The target is a bacterial endonuclease/exonuclease/phosphatase domain-containing protein.

Target sequence: MKLLTLNTHSLIIPEHEAKREIFVDFIAKEQPEVFALQEVNQTASAPLLGEVPAGYYPCPGNNVPLKADNHAAAVAKMLAQRGIHYDWSWLPAKIGYDIYDEGAAVFSRTPITAAENLLLSKSDDYSCWKTRRTLGICAGDVWYYTVHLGWWKDEVEPFAPQWETLSRAAGAKKTAFLLGDFNSEADVRGEGYDLVLRSGWQDTYRLAQERDEGYTVVQAIDGWRDAPDAEAKKRIDQIWCSKAVPVKSSRVVFNGLREPQVSDHAGVLIEL

Starting minibinder: QDLTLEELEGKAGPEIQEKAYAKRVEKAREDIYEFKKKHGDHPTDEEMEALLKKLRELLKKKYKEYLNS

Predicted starting complex, target first:
């Protein structure tokens, strides 16, 4: 059983259509049971999507119609064209940069039987760039959450209250996986990573029998920044489980080594 | 053929206004990508608000018309 997460940046990334095809070809090859995407956008002013790809599961409280350029819908369609079925859901949290319905998605080979819409931020204002929501789906009696959390030191929308809300809802499930961009560096102690760990969640990277260096924001991705920052390698994209499970491997994907870069973030692929 | 965005709007029926808006959306995307490249993972609130102000000015006619329709 394989799980994958990627902060895709979707429509913002140069050559996004070609990079989406690289991503879809990898999914078609590896066929993870579940994969989660963050920063999954559609252009808010785009025409309505005509034919909705099969397997769409509407998230409760999502009143935003699918648009023709929705990144998750495009991924679902491209997989279907390859004869591969995934159930999928998408949930926007805000109008990102005033032009995108910015959201997150979860895809599952096992049928989705329920979905959850969690407001994590104090703000519920769709026009506020700090508004955050999490989408969870239930498949095969397991819950999977696509995660995009705030920063530890953000004075307006800090990490800790957002984590507490997520941990309470997901921790009430029999079994849950959290897949995504935690914006908390795993090597920085006494901050968000330690809070998640002390909350009783299990880092699948640490459970893995075989693992690589784990960095999802690496120098090649950072080479696009003007800032004179020290070369920082960060593991901020992570997969957590509500309980300890056997994990065979954890690997960074799309970091330019085995798989080309398709985002400013690399992804994480685990095998259970 | 290569009218400026202002010329397009000044001469425009609805179809040409949509083309001008599409060009502004593409410019906005480029500005967003350059911003992310410059400021990385965690821009300051001031940096993000400055970007949003610039984008709103760039997009204001079509975006506001969209919201009001």
């Amino acid at each position: 059983m394989k799980l994958l997460t990627l902060n895709t940046h979707s429509l913002i990334i140069p050559e996004h259509e070609a990079k989406r095809e690289i991503f879809v070809d990898f999914i078609a090859k590896e066929q993870p049971e579940v994969f989660a995407l963050q920063e999954v956008n559609q252009t808010a002013s785009a025409p309505l999507l005509g034919e909705v790809p099969a397997g769409y599961y509407p998230c409760p409280g999502n009143n935003v119609p699918l648009k023709a350029d929705n990144h998750a819908a495009a991924v679902a369609k491209m997989l279907a064209q390859r004869g591969i079925h995934y159930d999928w859901s998408w949930l926007p949290a805000k109008i990102g940069y005033d032009i995108y319905d910015e959201g997150a998605a979860v895809f599952s080979r096992t049928p989705i039987t329920a979905a959850e819409n969690l407001l994590l931020s104090k703000s519920d204002d769709y026009s506020c760039w700090k508004t955050r929501r999490t989408l969870g789906i239930c498949a095969g009696d397991v819950w999977y959450y696509t995660v995009h959390l705030g920063w530890w030191k953000d004075e307006v929308e800090p990490f800790a209250p957002q984590w507490e809300t997520l941990s309470r809802a997901a921790g009430a499930k029999k079994t849950a996986f959290l897949l995504g961009d935690f914006n908390s560096e795993a090597d920085v102690r006494g901050e968000g990573y330690d809070l998640v760990l002390r909350s009783g969640w299990q880092d699948t990277y640490r459970l893995a029998q075989e693992r690589d260096e784990g960095y999802t924001v690496v120098q090649a991705i950072d080479g696009w920044r003007d800032a004179p920052d020290a070369e920082a390698k960060k593991r901020i994209d992570q997969i957590w489980c509500s309980k300890a499970v056997p994990v065979k491997s954890s690997r960074v994907v799309f970091n330019g080594l085995r798989e080309p870069q398709v985002s400013d973030h690399a992804g994480v692929l685990i095998e259970l | 053929q290569d009218l400026t965005l202002e010329e397009l709007e000044g001469k425009a029926g609805p179809e040409i206004q949509e083309k001008a808006y599409a060009k502004r959306v593409e410019k906005a995307r480029e500005d967003i990508y350059e911003f992310k490249k410059k400021h990385g993972d965690h821009p300051t609130d001031e940096e993000m608000e400055a970007l949003l102000k610039k984008l709103r000015e760039l997009l204001k006619k079509k975006y506001k018309e969209y919201l009001n329709s």

The structures and binding effects described here may be plausible, but all are computed rather than measured.

What does V25->I + L59->R do to the starting design? The binder's V25, in helix 2, only grazes target I99, while L59, in helix 3, rests against it. Predicted affinity is higher, and this variant becomes the incumbent. The longer I25 makes fuller contact with I99, and R59 forms a salt bridge with target D98, which binder R56 gives up. Either the closer nonpolar fit or the new charge pairing could be responsible.

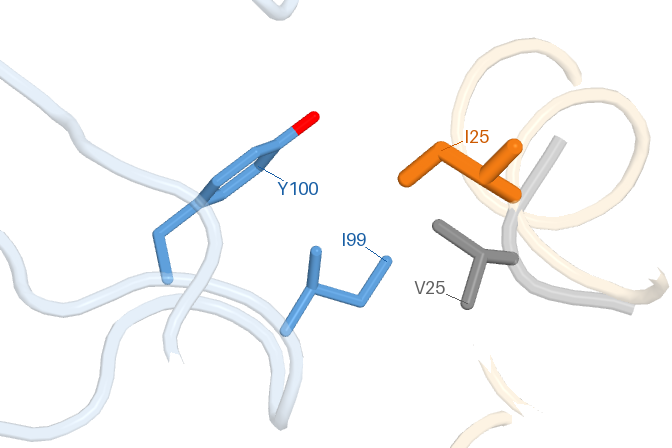
V25->I beside target I99 and Y100, with the old side chain in gray, the new one in orange and target residues in blue. In every panel, a dashed line is a polar contact in that particular model; the text follows the consensus of the predictions, so the two can differ.

How does K36->R + R59->L compare? In the incumbent, K36 on helix 2 lies against target H9, and R59 pairs with target D98. The variant ranks worse and is dropped. The binder docks differently, with R36 only brushing target H9, I12, Y97 and D264, and L59 meeting T43 and Y100. The missing salt bridge may matter, but the rearrangement makes the two substitutions hard to judge separately.

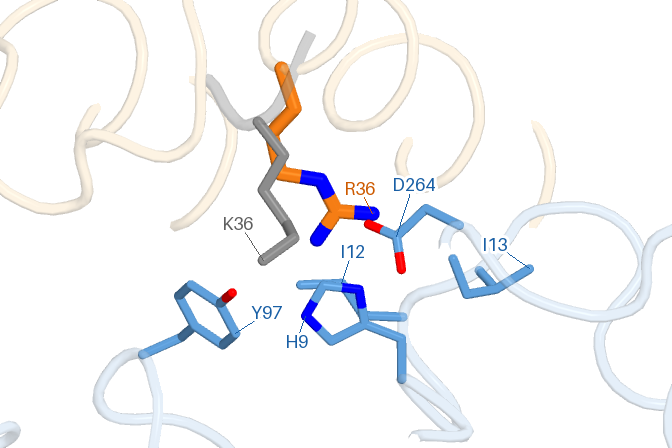
K36->R with target H9, I12, I13, Y97 and D264.

What happens with L55->P, where a helix 3 leucine leans on target Y97? The substitution is computed to be highly unfavorable. Proline makes only glancing contact with target Y97, D98 and I99, and the binder moves, losing the hydrogen bond from its R29 to the backbone of target L11. Proline lacks the amide hydrogen a helix relies on, so it probably distorts helix 3 as well as removing a useful nonpolar contact.

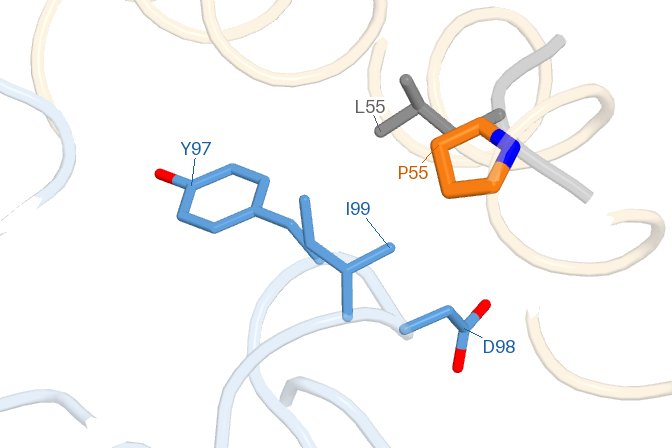
L55->P with target Y97, D98 and I99.

And Y21->E + H39->Y? Both are in binder helix 2, where Y21 touches target T43 and I99 and H39 has no lasting partner on the target. This pair is predicted to stabilize the complex and is carried forward. E21 sits against target S45 and hydrogen-bonds to it, while binder I25 now reaches T43. Y39 stays out of the interface. A carboxylate suits a serine hydroxyl, which makes E21 the likelier contributor, though it is not tested alone.

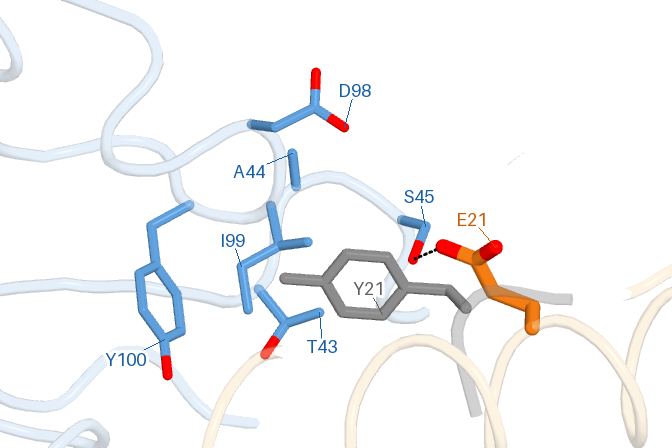
Y21->E with target T43, A44, S45, D98, I99 and Y100.

What comes of I25->M + E49->Q? Binder I25 covers target T43 and I99, and E49 on helix 3 hydrogen-bonds to target W129. The result is expected to be a weaker binder, so the incumbent stays. M25 only skims its two neighbors, Q49 lets go of W129, and the binder slides enough to part E21 from target S45. A branched isoleucine may fit this patch better than a flexible methionine, and a charged glutamate may accept the tryptophan's hydrogen bond better than an amide.

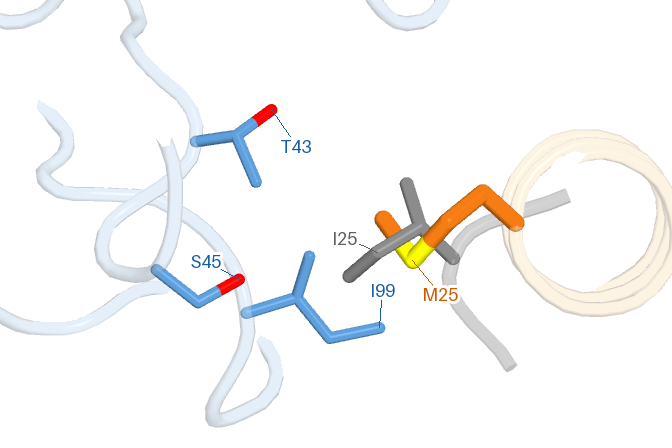
I25->M with target T43, S45 and I99.

Where does G10->E + A28->V + I32->V lead? G10, in binder helix 1, makes no regular contact with the target. On helix 2, A28 touches target I99, and I32 touches I12, Y97 and I99. The variant ranks better and takes over as the incumbent. V28 keeps the contact with I99, while the shorter V32 retains only I12 and Y97. Enlarging one side chain and trimming another a helical turn away may even out the fit. E10 does not engage the target, but it could steady helix 1, since glutamate favors helices more than glycine does.

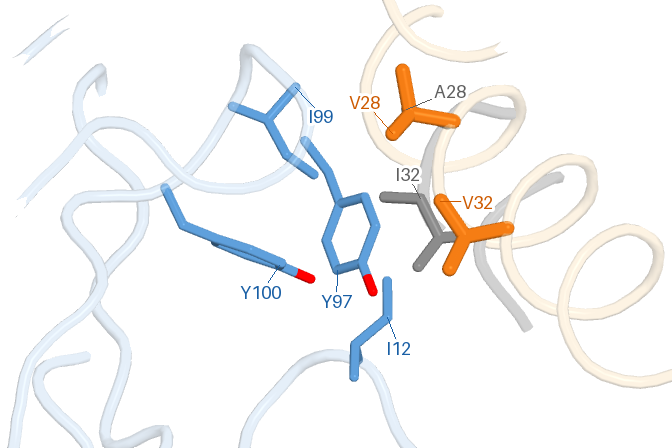
I32->V and A28->V with target I12, Y97, I99 and Y100.

Does K62->F matter, at a helix 3 lysine with no stable contact with the target? Predicted affinity is higher, and the substitution is kept. F62 has no target partner either, and binder R59 loses some close contact with target D98 while keeping its salt bridge. The contacts do not explain the gain.

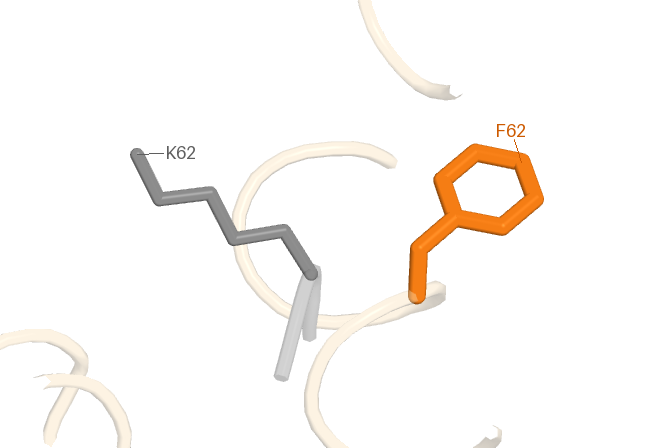
K62->F, with no target residue close enough to be drawn.

What about E21->Q + K37->Q? Binder E21 hydrogen-bonds to target S45, whereas K37, also on helix 2, has no consistent target contact. The pair is computed to be unfavorable and is set aside. Q21 still lies against S45 but loses the hydrogen bond, and Q37 remains unengaged. Because glutamine is nearly the same shape as glutamate, this suggests that the carboxylate matters, although an effect from position 37 cannot be excluded.

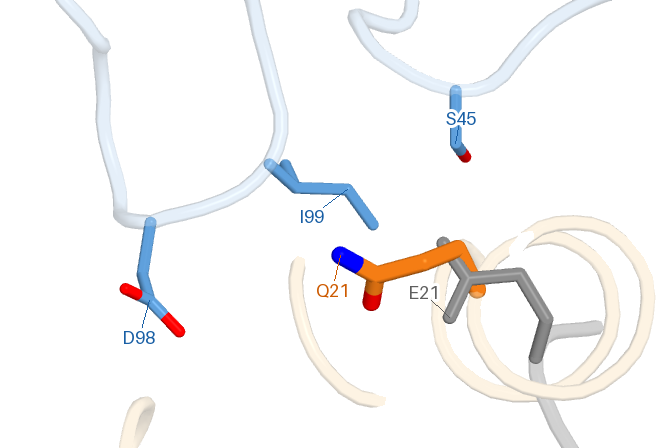
E21->Q with target S45, D98 and I99.

How does the design respond to D41->Y + D45->Y? D41, in the loop between binder helices 2 and 3, touches target V217 and hydrogen-bonds to H265. D45, on helix 3, lies against target W129 and forms a salt bridge with K130, though it is also near the like-charged D154. Predicted affinity is much lower. The binder is displaced: Y41 meets target I221 and R225 instead, Y45 keeps only W129, and binder H42 leaves target W151. The bulky rings apparently cannot make up for the polar interactions of the small aspartates.

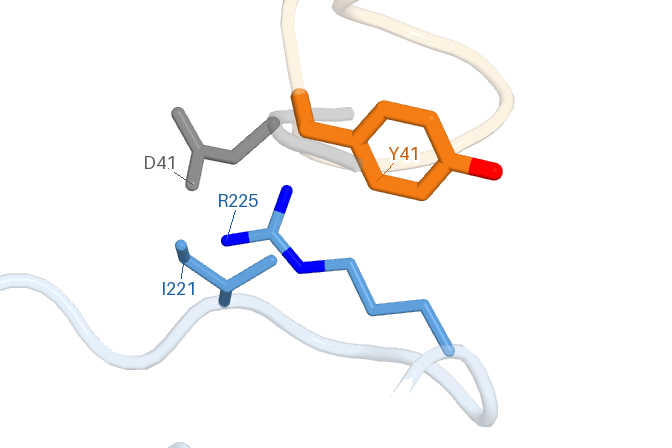
D41->Y with target I221 and R225, the old binder overlaid on the new pose.

What does R59->L do by itself, at the arginine that pairs with target D98? It is predicted to destabilize the complex, and arginine stays. L59 finds no lasting partner, and a new contact between binder R56 and D98 does not compensate. This isolates the value of R59, most likely its positive charge. It also suggests that arginine contributed to the first variant's gain, and its removal to the second variant's loss.

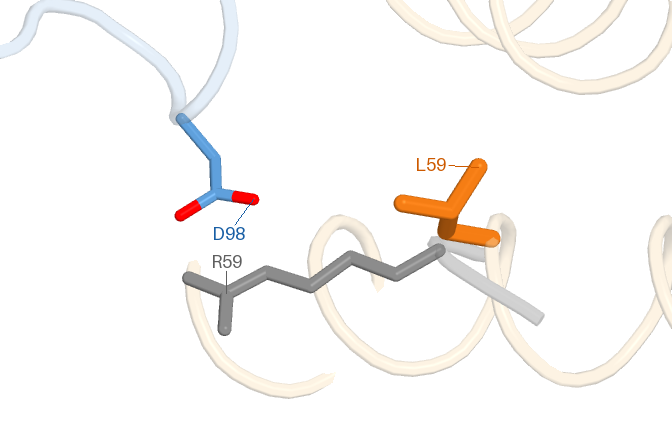
R59->L with target D98.

How does R24->M + K36->E fare? On binder helix 2, R24 forms a salt bridge with target D98 and hydrogen-bonds to its backbone. K36 by now hydrogen-bonds to target H9 and Y97 and pairs with D264. The variant ranks worse. M24 trades D98 for a nonpolar contact with I99, and E36 keeps the bond to H9 but puts a negative charge beside D264. Each substitution removes a positive charge facing an aspartate, so both could plausibly hurt.

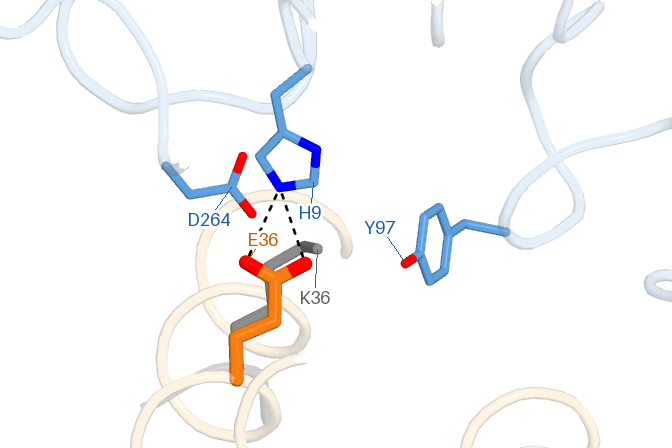
K36->E with target H9, Y97 and D264.

What is the effect of V32->L + R59->Q? Binder V32 nestles against target I12 and Y97, and R59 has its salt bridge to D98. This variant is expected to be a weaker binder than the incumbent. L32 touches the same residues as valine, but Q59 has no reliable target contact, and binder E21 separates from target S45. Losing the charge at 59 could be explanation enough, so little can be concluded about leucine at 32.

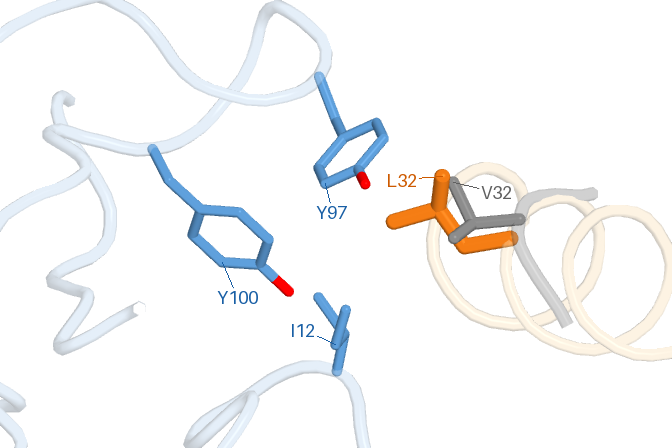
V32->L with target I12, Y97 and Y100.

What follows from E21->L + R59->F, which replaces the binder's hydrogen-bond partner for target S45 and a salt-bridge partner for D98? The combination is computed to be unfavorable. Both new side chains reach the target, L21 at T43 and F59 at D98 and I99, but the original polar interactions disappear, as does the salt bridge from binder R24 to D98. Nonpolar contact seems a poor exchange for matching the serine and the aspartate.

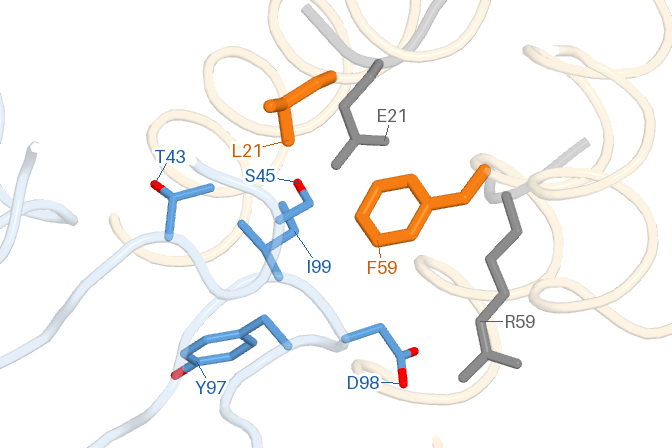
E21->L and R59->F with target T43, S45, Y97, D98 and I99.

How does the binder's loop take D41->N + H42->R? D41 contacts target V217 and H265, and H42 rests on target W151. Predicted affinity is about the same, and the incumbent is retained. N41 switches to target W224, while R42 stays on W151 but comes near the positive K234. Binder K37 also gains a contact with target D222. Gains and losses may cancel, or the loop may simply tolerate polar replacements.

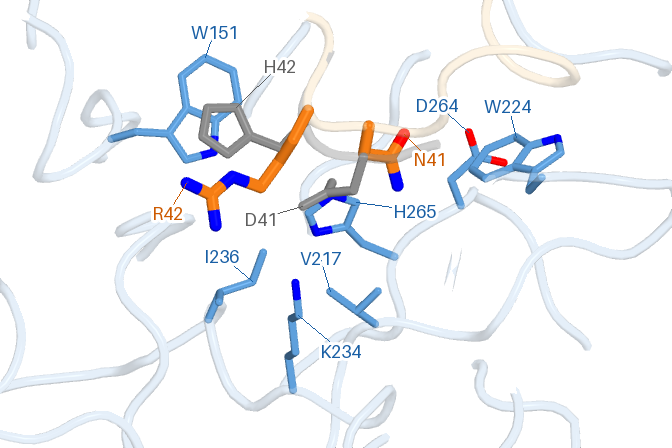
D41->N and H42->R with target W151, V217, W224, K234, I236, D264 and H265.

What does E49->I + R59->I bring? On binder helix 3, E49 hydrogen-bonds to target W129 and R59 pairs with D98. The variant ranks far worse. Neither isoleucine holds a contact with the target, and binder R24 also loses its hold on D98. The loss of polar anchors at two separate places is the likely cause, perhaps compounded by putting more β-branched residues into the helix.

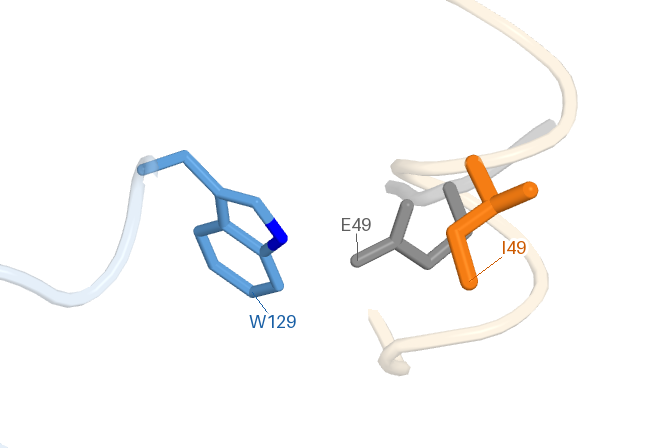
E49->I with target W129.

The best design overall is therefore the incumbent established by K62->F, carrying G10->E + Y21->E + V25->I + A28->V + I32->V + H39->Y + L59->R + K62->F. It ranks far better than the start, and its interface is predicted with confidence.

Final sequence: QDLTLEELEEKAGPEIQEKAEAKRIEKVREDVYEFKKKYGDHPTDEEMEALLKKLRELRKKFYKEYLNS

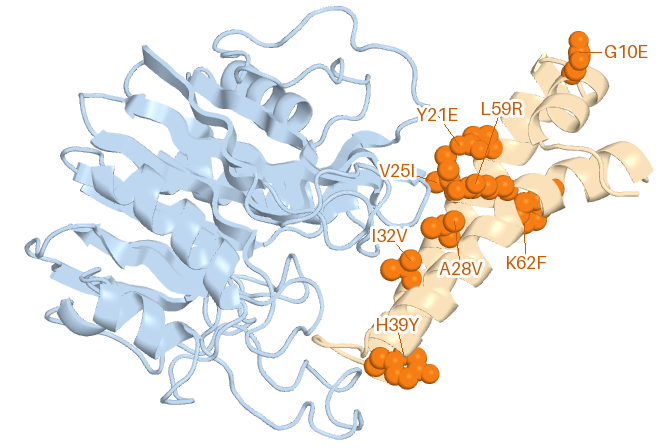
The whole final complex, with the target in pale blue, the binder in pale orange and the side chains that differ from the start as orange spheres.

Against this target, the predictions favor a nonpolar core bordered by well-matched polar groups. Binder I25, V28 and V32 supply compact, branched side chains for target T43, I99, I12 and Y97. L51 and L55 also cover Y97, and M48 and L52 cover W129. R29 and Y33 hold the target loop from L11 to P14, though neither is varied here.

Around that core, the predictions favor positive charge facing the target's aspartates: R59 and R24 for D98, and K36 for D264. The evidence is clearest for R59, since every variant that replaces it ranks worse. Carboxylates appear preferable at binder position 21 for target S45, at 49 for W129 and at 45 for K130, although those positions change only alongside others. The loop at 41 and 42 seems to accept some other polar residues, and F62 is favored for reasons the interface does not reveal.

The predictions argue against proline at 55 in helix 3, a negative charge beside target D264, bulky aromatics at both 41 and 45, and giving up the hydrogen bonds and salt bridges at the rim for extra nonpolar contact.